# Editing a nanobody against the molybdopterin synthase sulfur carrier subunit

The target was the molybdopterin synthase sulfur carrier subunit from Pseudomonadota, a small protein that supplies sulfur for molybdenum cofactor synthesis. The site was a largely hydrophobic set of strands and their adjoining loops.

Target sequence: MATIHYFASVREKLGLSSEQLELPSKVDTVSALVDMLIEQHDKQDGNWEGVLKTSSVLVAVNQSIAKFSSPIKDTDDIAFFPPVTGG

Starting nanobody (VHH, 115 residues): EVQLVESGGGLVQAGESLRLSCAASGSGLNPIMMGWYRQPPGKQREGVAAIYSDGSTDYAESVKGRFAISKANAKNTVYLQMNSLRPEDTAVYYCKVLAKLEYYWGQGTQVTVSS

Here is the predicted structure of the unmutated complex.
């Protein structure tokens, strides 16, 4: 299972500090993970899409800064946090 | 426990330079991000600059071209070189580190720029 961490304003806006997920084999990049998280959480208001896609959020994989195109595995720790300029 | 020690603040005149340092200490420390925030008088704390584990950097628009962030890899120390200082840069400057799945803050160091 992968562990997803949300920090600072990302945590505040989403109302969640962490979660564990089994990743399907097709979810093999951060971008694919973001799409999965939006699909699972945004049943009502589009809040997760707004935070994860449009707010310039940064990502780290296993404590190293990464890109949304970066590969991921079902055993990874993934962290989302805001840029220094976006608060 | 992670501890952050800032230094290098002071009083300077507009157009002068200062260099801030922040030494991060703690067992097993592997920072994802080391950065600087500032709180101007009567205003909210704002981001200034960050350096990430891959060496990439990010800057607030108001400091681009004047400030440079760097780190000493083996020392877990981040530096902020502040050139061409302006009175608007007057603030308490705070070191901030993301490591061990937590944010850590320094105590802050005062920078005062007189005209």
């Amino acid at each position: 299972m992968a562990t997803i961490h949300y920090f600072a304003s990302v945590r505040e806006k989403l109302g969640l500090s962490s979660e564990q997920l089994e990743l399907p084999s097709k979810v093999d990049t951060v971008s694919a993970l973001v799409d999965m998280l939006i699909e699972q959480h945004d049943k009502q208001d589009g809040n997760w899409e707004g935070v994860l896609k449009t707010s310039s959020v940064l990502v780290a994989v296993n404590q190293s800064i990464a890109k949304f195109s970066s590969p991921i595995k079902d055993t990874d720790d993934i962290a989302f946090f805001p840029p220094v300029t976006g608060g | 426990e992670v501890q952050l020690v800032e230094s290098g603040g002071g009083l300077v005149q507009a157009g002068e330079s200062l260099r801030l340092s922040c030494a991060a200490s703690g067992s097993g420390l592997n920072p994802i991000m080391m950065g600087w925030y500032r709180q101007p008088p009567g205003k909210q704390r704002e981001g200034v600059a960050a350096i990430y584990s891959d060496g990439s950097t990010d800057y607030a628009e108001s400091v681009k071209g004047r400030f440079a962030i760097s780190k000493a890899n083996a020392k877990n120390t981040v530096y902020l070189q502040m050139n061409s200082l302006r009175p608007e840069d007057t603030a308490v400057y705070y070191c901030k580190v993301l490591a061990k799945l937590e944010y850590y803050w320094g105590q802050g160091t005062q920078v005062t720029v007189s005209s």

Numbering is sequential along each chain, with no antibody scheme applied. All structures came from modelling, and the effects on binding were predicted from those models rather than measured.

In the starting model, the binder's CDR1 placed Ile32 against target Ala60, Gln63 and Phe81. From CDR2, Tyr52 and Asp54 met target Ile65, while binder Ser53 hydrogen-bonded to its backbone. Binder Tyr37, Ala50 and Asp58 surrounded target Val84, and CDR3 residues Leu98, Leu101 and Tyr103 gathered around target Phe7.

Each design was built on and compared with the baseline, meaning the best design up to that point.

## Design 1: S53G, D54N and Y103W

In predicted binding, S53G, D54N and Y103W made the binder far inferior to the baseline. Binder Ser53 and Asp54 had engaged target Ile65, and binder Tyr103 had rested against target Phe7 and Ala8. The variant could not be placed reliably, so its contacts were unknown. Glycine may have loosened CDR2, or tryptophan may have crowded the CDR3 contact, but no single edit could be blamed.

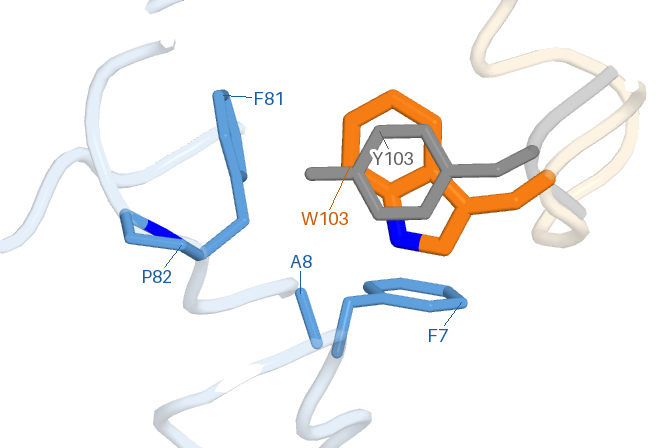
Y103W, with the old side chain in gray, the new one in orange, and target Phe7, Ala8, Phe81 and Pro82 in blue. The close-ups each come from a single predicted structure, whose polar contacts are dashed; the text goes by what most predictions agree on, which may be fewer bonds.

## Design 2: L98D

With L98D, binding was expected to be much poorer. Leu98 in CDR3 had lain against the rings of target Phe7 and Phe81, and the aspartate variant had no dependable binding mode. A carboxylate is costly to strip of water, and those rings probably offered little in return.

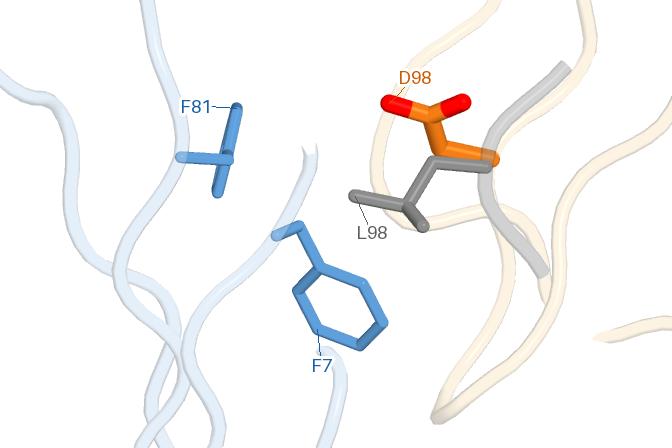
L98D laid onto the earlier design's pose, beside target Phe7 and Phe81.

## Design 3: D54Y, D58Y and L98V

Predicted affinity worsened sharply with D54Y, D58Y and L98V. The binder's Asp54 had touched target Ile65, its Asp58 target Val84, and its Leu98 the target's phenylalanine pair. No trustworthy complex emerged. The tyrosines may have been too bulky for CDR2, or valine too short to reach the rings, but these effects were not separated.

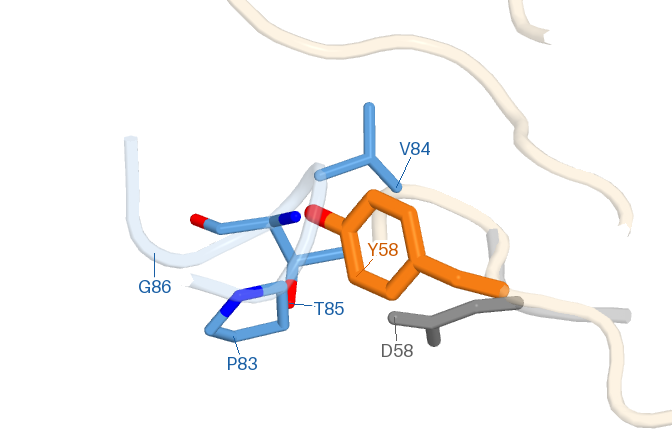
D58Y laid onto the earlier design's pose, near target Pro83, Val84, Thr85 and Gly86.

## Design 4: G55D, D58H and Y103F

The set G55D, D58H and Y103F was predicted to underperform the baseline. Gly55 in CDR2 had made no consistent contact, whereas binder Asp58 had met target Val84 and binder Tyr103 had met target Phe7 and Ala8. The new placement was uncertain. Replacing a loop glycine can strain a turn without touching the target, so any of the edits could have contributed.

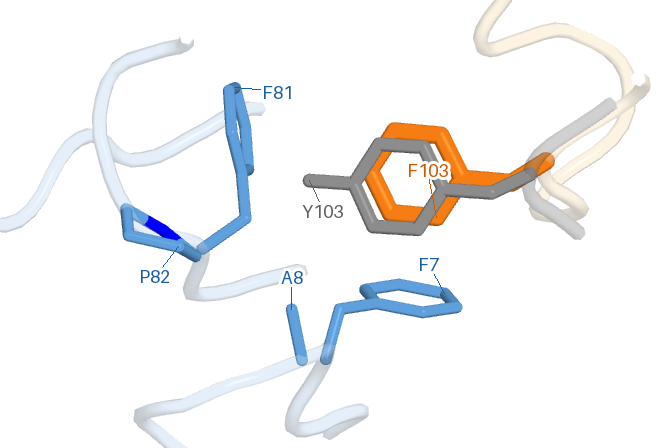
Y103F beside target Phe7, Ala8, Phe81 and Pro82.

## Design 5: S53L

Compared with the baseline, S53L gave much weaker computed binding. Ser53 in CDR2 had hydrogen-bonded to the backbone of target Ile65, which a leucine side chain cannot do. The variant found no convincing orientation, plausibly because a greasy group now faced a backbone that needed a polar partner.

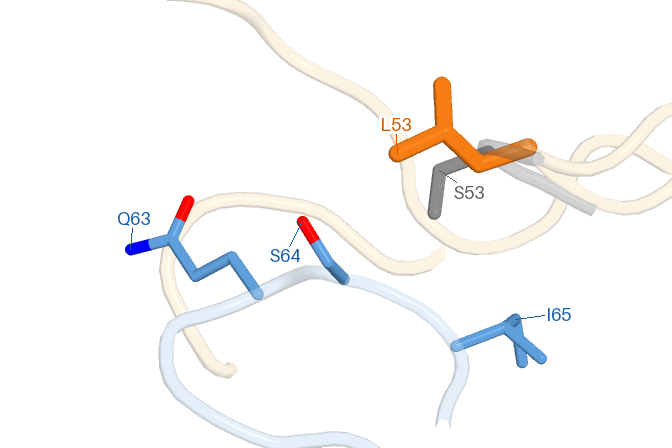
S53L beside target Gln63, Ser64 and Ile65.

## Design 6: Y52W

The Y52W variant was predicted to perform far worse than the baseline. Tyr52 in CDR2 had fitted against target Leu58 and Ile65, and with tryptophan the interface was unresolved. Both side chains are aromatic, so the larger indole may simply have been the wrong shape for the space.

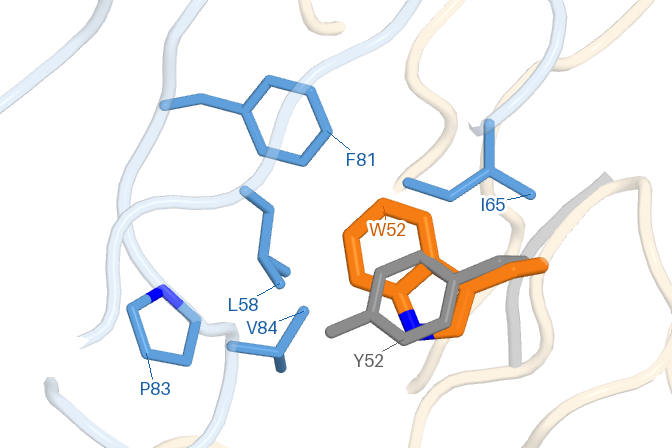
Y52W among target Leu58, Ile65, Phe81, Pro83 and Val84.

## Design 7: Y52G, D58S and Y59H

Together, Y52G, D58S and Y59H left the binder far inferior in modelled binding. These CDR2 positions had respectively covered target Leu58 and Ile65, met Val84 and grazed Thr85. No reliable new contacts could be read. Removing the tyrosine ring probably sacrificed hydrophobic contact, though the accompanying edits prevented a firm assignment. The starting nanobody remained the baseline.

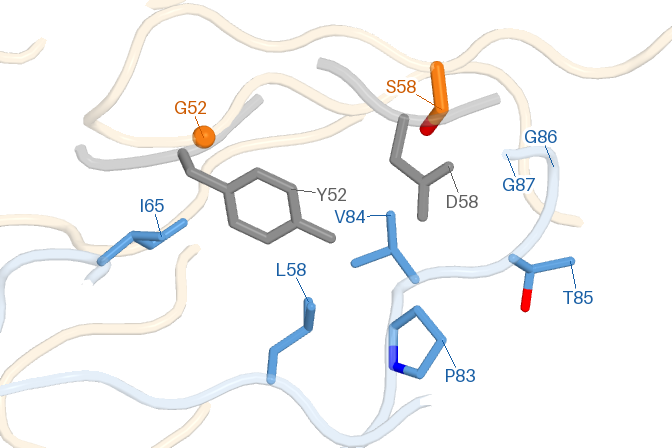
Y52G and D58S with target Leu58, Ile65 and the stretch from Pro83 to Gly87.

## Design 8: S53N

With S53N, binding was expected to be better. Binder Ser53 had hydrogen-bonded to the backbone of target Ile65; asparagine kept that bond and also reached the backbone of target Gln63. Its longer side chain ends in an amide with separate donor and acceptor groups, which probably let it bridge this loop. S53N was carried forward.

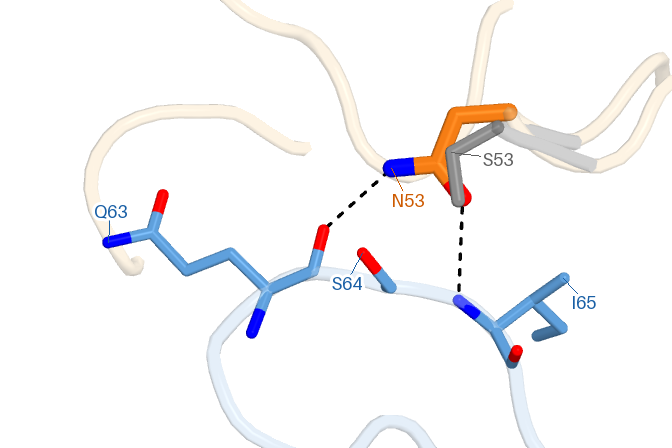
S53N beside target Gln63, Ser64 and Ile65.

## Design 9: K100N

Predicted affinity was roughly maintained with K100N. Lysine and asparagine at this CDR3 position both only brushed target Gln63, suggesting that the side chain mattered little. Elsewhere, binder Met33 gained contact with target Val84, and binder Asp58 traded its contact with that valine for a hydrogen bond to target Thr85. The edit was not kept.

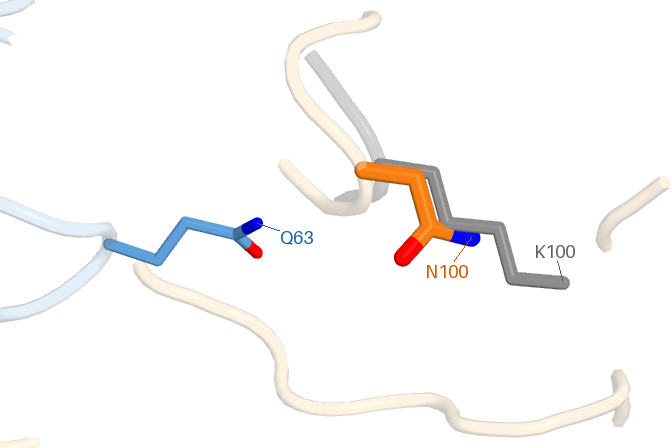
K100N near target Gln63.

## Design 10: L98K

L98K underperformed the baseline by a wide margin in the predictions. The binder's leucine had contacted target Phe7 and Phe81, while the lysine variant could not be positioned with confidence. Both charges had now fared badly here, which suggested that this aromatic patch needed a nonpolar partner.

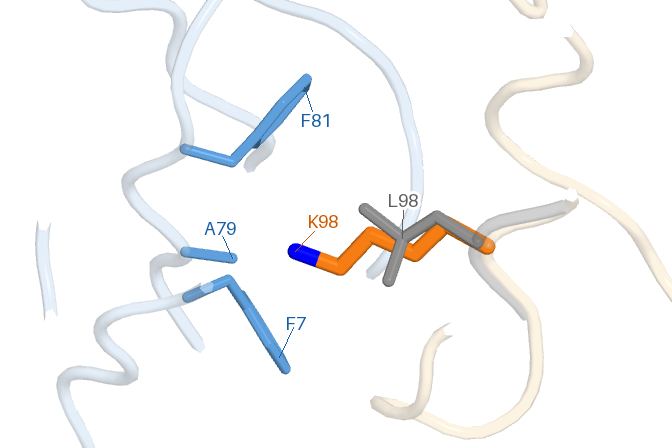
L98K laid onto the earlier design's pose, beside target Phe7, Ala79 and Phe81.

## Design 11: Y52H and E102Q

Relative to the baseline, Y52H with E102Q gave stronger computed binding. Binder His52 kept the tyrosine's contacts with target Leu58 and Ile65 and added Phe81, while binder Ile32 also reached target Ile65. CDR3 position 102 only skimmed target Phe7 before and after.

The smaller ring may have let the binder settle closer, but removing the glutamate's charge could also have helped. Neither edit was tested alone, and both entered the baseline.

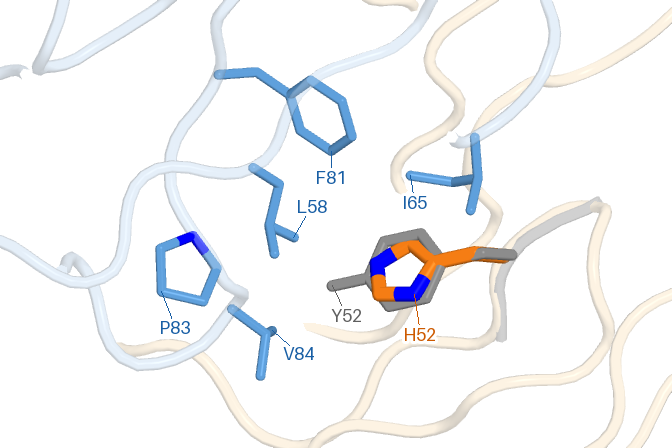
Y52H among target Leu58, Ile65, Phe81, Pro83 and Val84.

## Design 12: I32V and A50L

The variant with I32V and A50L was predicted to perform much worse than the baseline. Binder Ile32 had spanned target Ala60, Gln63, Ile65 and Phe81, and binder Ala50 had sat against target Val84. The model gave no credible arrangement afterward. Valine could have left a gap, leucine could have crowded the target loop, or both.

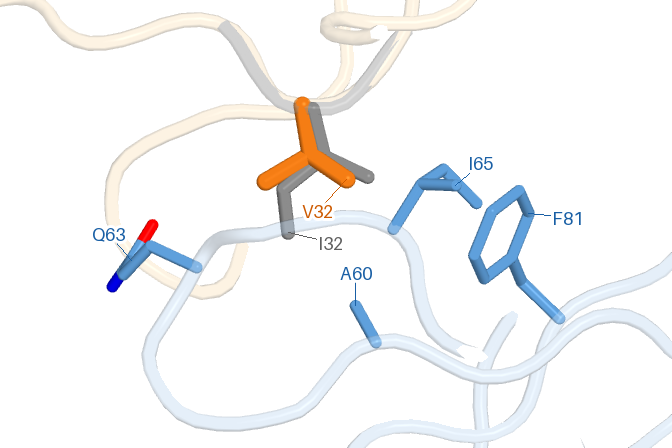
I32V laid onto the earlier design's pose, with target Ala60, Gln63, Ile65 and Phe81.

## Design 13: N53T

In predicted binding, N53T made the binder inferior to the baseline. Binder Thr53 retained the hydrogen bond to the backbone of target Ile65 but lost the one to Gln63. That was the pattern serine had shown, supporting the idea that a short hydroxyl side chain could not span what the amide did. Asn53 stayed.

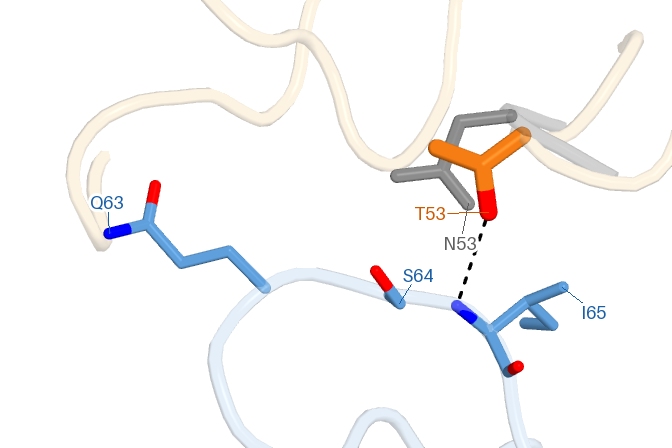
N53T beside target Gln63, Ser64 and Ile65.

## Design 14: Y103F

With Y103F alone, binding was expected to be poorer. The CDR3 ring still met target Phe7 but no longer Ala8, and binder His52 lost contact with target Phe81. Only a hydroxyl had been removed, and no hydrogen bond to the target had been seen for it, so it may have helped through reach or by orienting the ring. Tyr103 was retained.

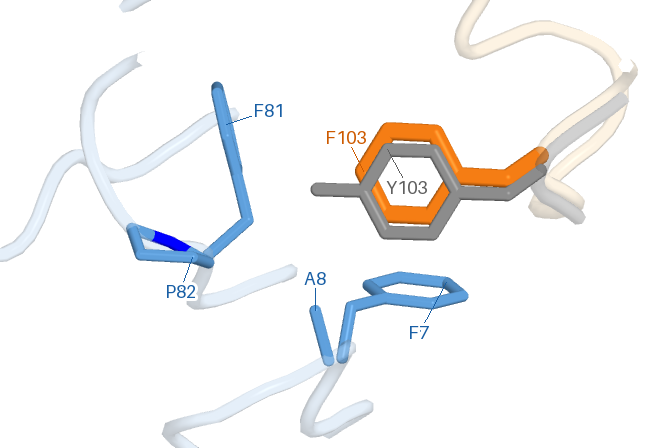
Y103F with target Phe7, Ala8, Phe81 and Pro82.

## Design 15: D58E

Predicted affinity improved with D58E. Asp58 in CDR2 had simply rested against target Val84. Glutamate lay along target Pro83, Val84 and Thr85, hydrogen-bonding to the backbone of Val84 and Thr85 and to the Thr85 side chain. Binder Met33 also gained contact with target Val84, although binder His52 lost target Phe81.

Since the charge was unchanged, the extra methylene probably brought the carboxylate within reach of the loop's donors. D58E joined the baseline.

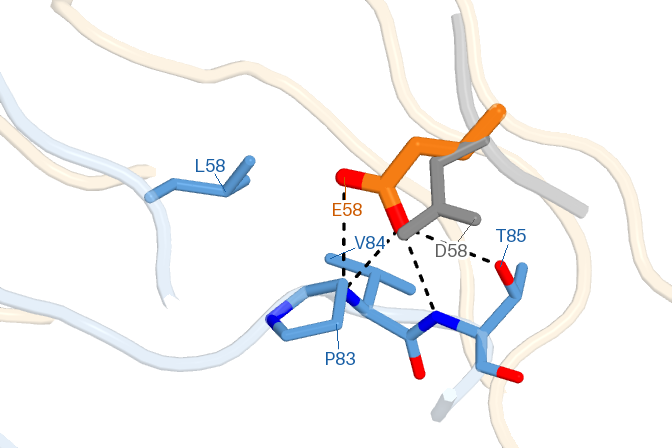
D58E with target Leu58, Pro83, Val84 and Thr85.

## Design 16: I32T

I32T was predicted to underperform the baseline severely. Ile32 in CDR1 had contacted target Ala60, Gln63 and Phe81, and the threonine variant yielded no well-defined complex. Threonine is branched like isoleucine but smaller and more polar, so in this background it may have given up hydrophobic contact without compensation.

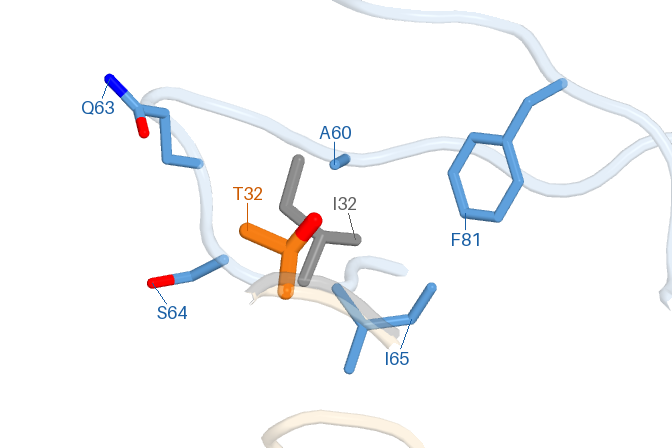
I32T laid onto the earlier design's pose, near target Ala60, Gln63, Ile65 and Phe81.

## Design 17: I32T, H52Y and Y59M

Against the baseline, I32T, H52Y and Y59M together gave stronger computed binding. Binder Thr32 gave up isoleucine's contacts with target Ala60 and Phe81, but stayed against Gln63 and hydrogen-bonded to its backbone. Binder His52 had by then been contacting only target Ile65, whereas the restored tyrosine covered Leu58, Ile65 and Phe81. Binder position 59 remained at the fringe of target Thr85.

In CDR3, the Lys100 backbone gained a hydrogen bond to target Gln63, and binder Leu101 moved against the same residue. Binder Tyr103 lost contact with target Ala8.

Because I32T alone had fared so badly, its effect evidently depended on the accompanying edits. Tyrosine may have covered the hydrophobic surface that threonine vacated, though a contribution from Y59M could not be excluded. All three edits were kept.

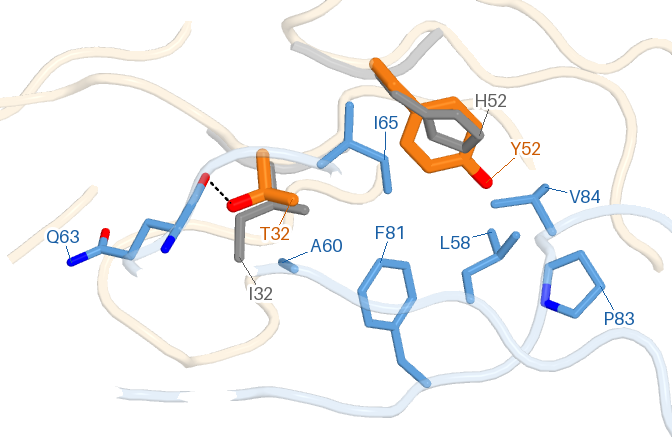
I32T and H52Y with target Leu58, Ala60, Gln63, Ile65 and Phe81.

## The final design: I32T, S53N, D58E, Y59M and E102Q

Design 17 was the best overall, with a confidently modelled interface and far better predicted binding than the start. Binder position 52 had returned to its original tyrosine.

Final sequence: EVQLVESGGGLVQAGESLRLSCAASGSGLNPTMMGWYRQPPGKQREGVAAIYNDGSTEMAESVKGRFAISKANAKNTVYLQMNSLRPEDTAVYYCKVLAKLQYYWGQGTQVTVSS

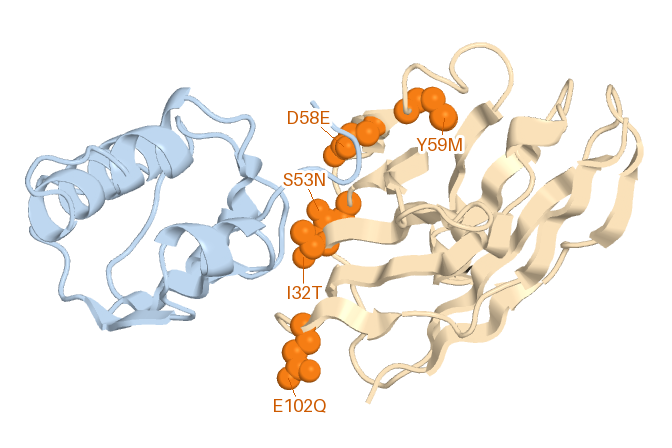
The whole final complex, with the target in pale blue, the binder in pale orange and the side chains that differ from the start as orange spheres.

## What this target wanted from a binder

Along the target's loops, the predictions favored polar side chains long enough to reach the backbone. Binder Asn53 bridged target Gln63 and Ile65, outdoing serine and threonine, while leucine fared very poorly. Binder Glu58 engaged target Val84 and Thr85 more fully than aspartate. Single edits supported both preferences.

On the hydrophobic face, the predictions favored binder Leu98 against target Phe81, binder Tyr103 against target Phe7, and a medium-sized ring at binder position 52 over target Leu58 and Ile65. Binder positions 32 and 52 seemed best chosen together: Ile32 worked with histidine or tyrosine, but Thr32 succeeded only alongside Tyr52 and Met59. Binder Met33, Tyr37 and a small Ala50 surrounded target Val84 in the best model.

The predictions argued against a charge at binder position 98, tryptophan at 52, removal of the Tyr103 hydroxyl, and threonine at 32 without supporting edits. Glycine at 52, rings at 58 and leucine at 50 appeared only in losing combinations, so the case against each was less certain.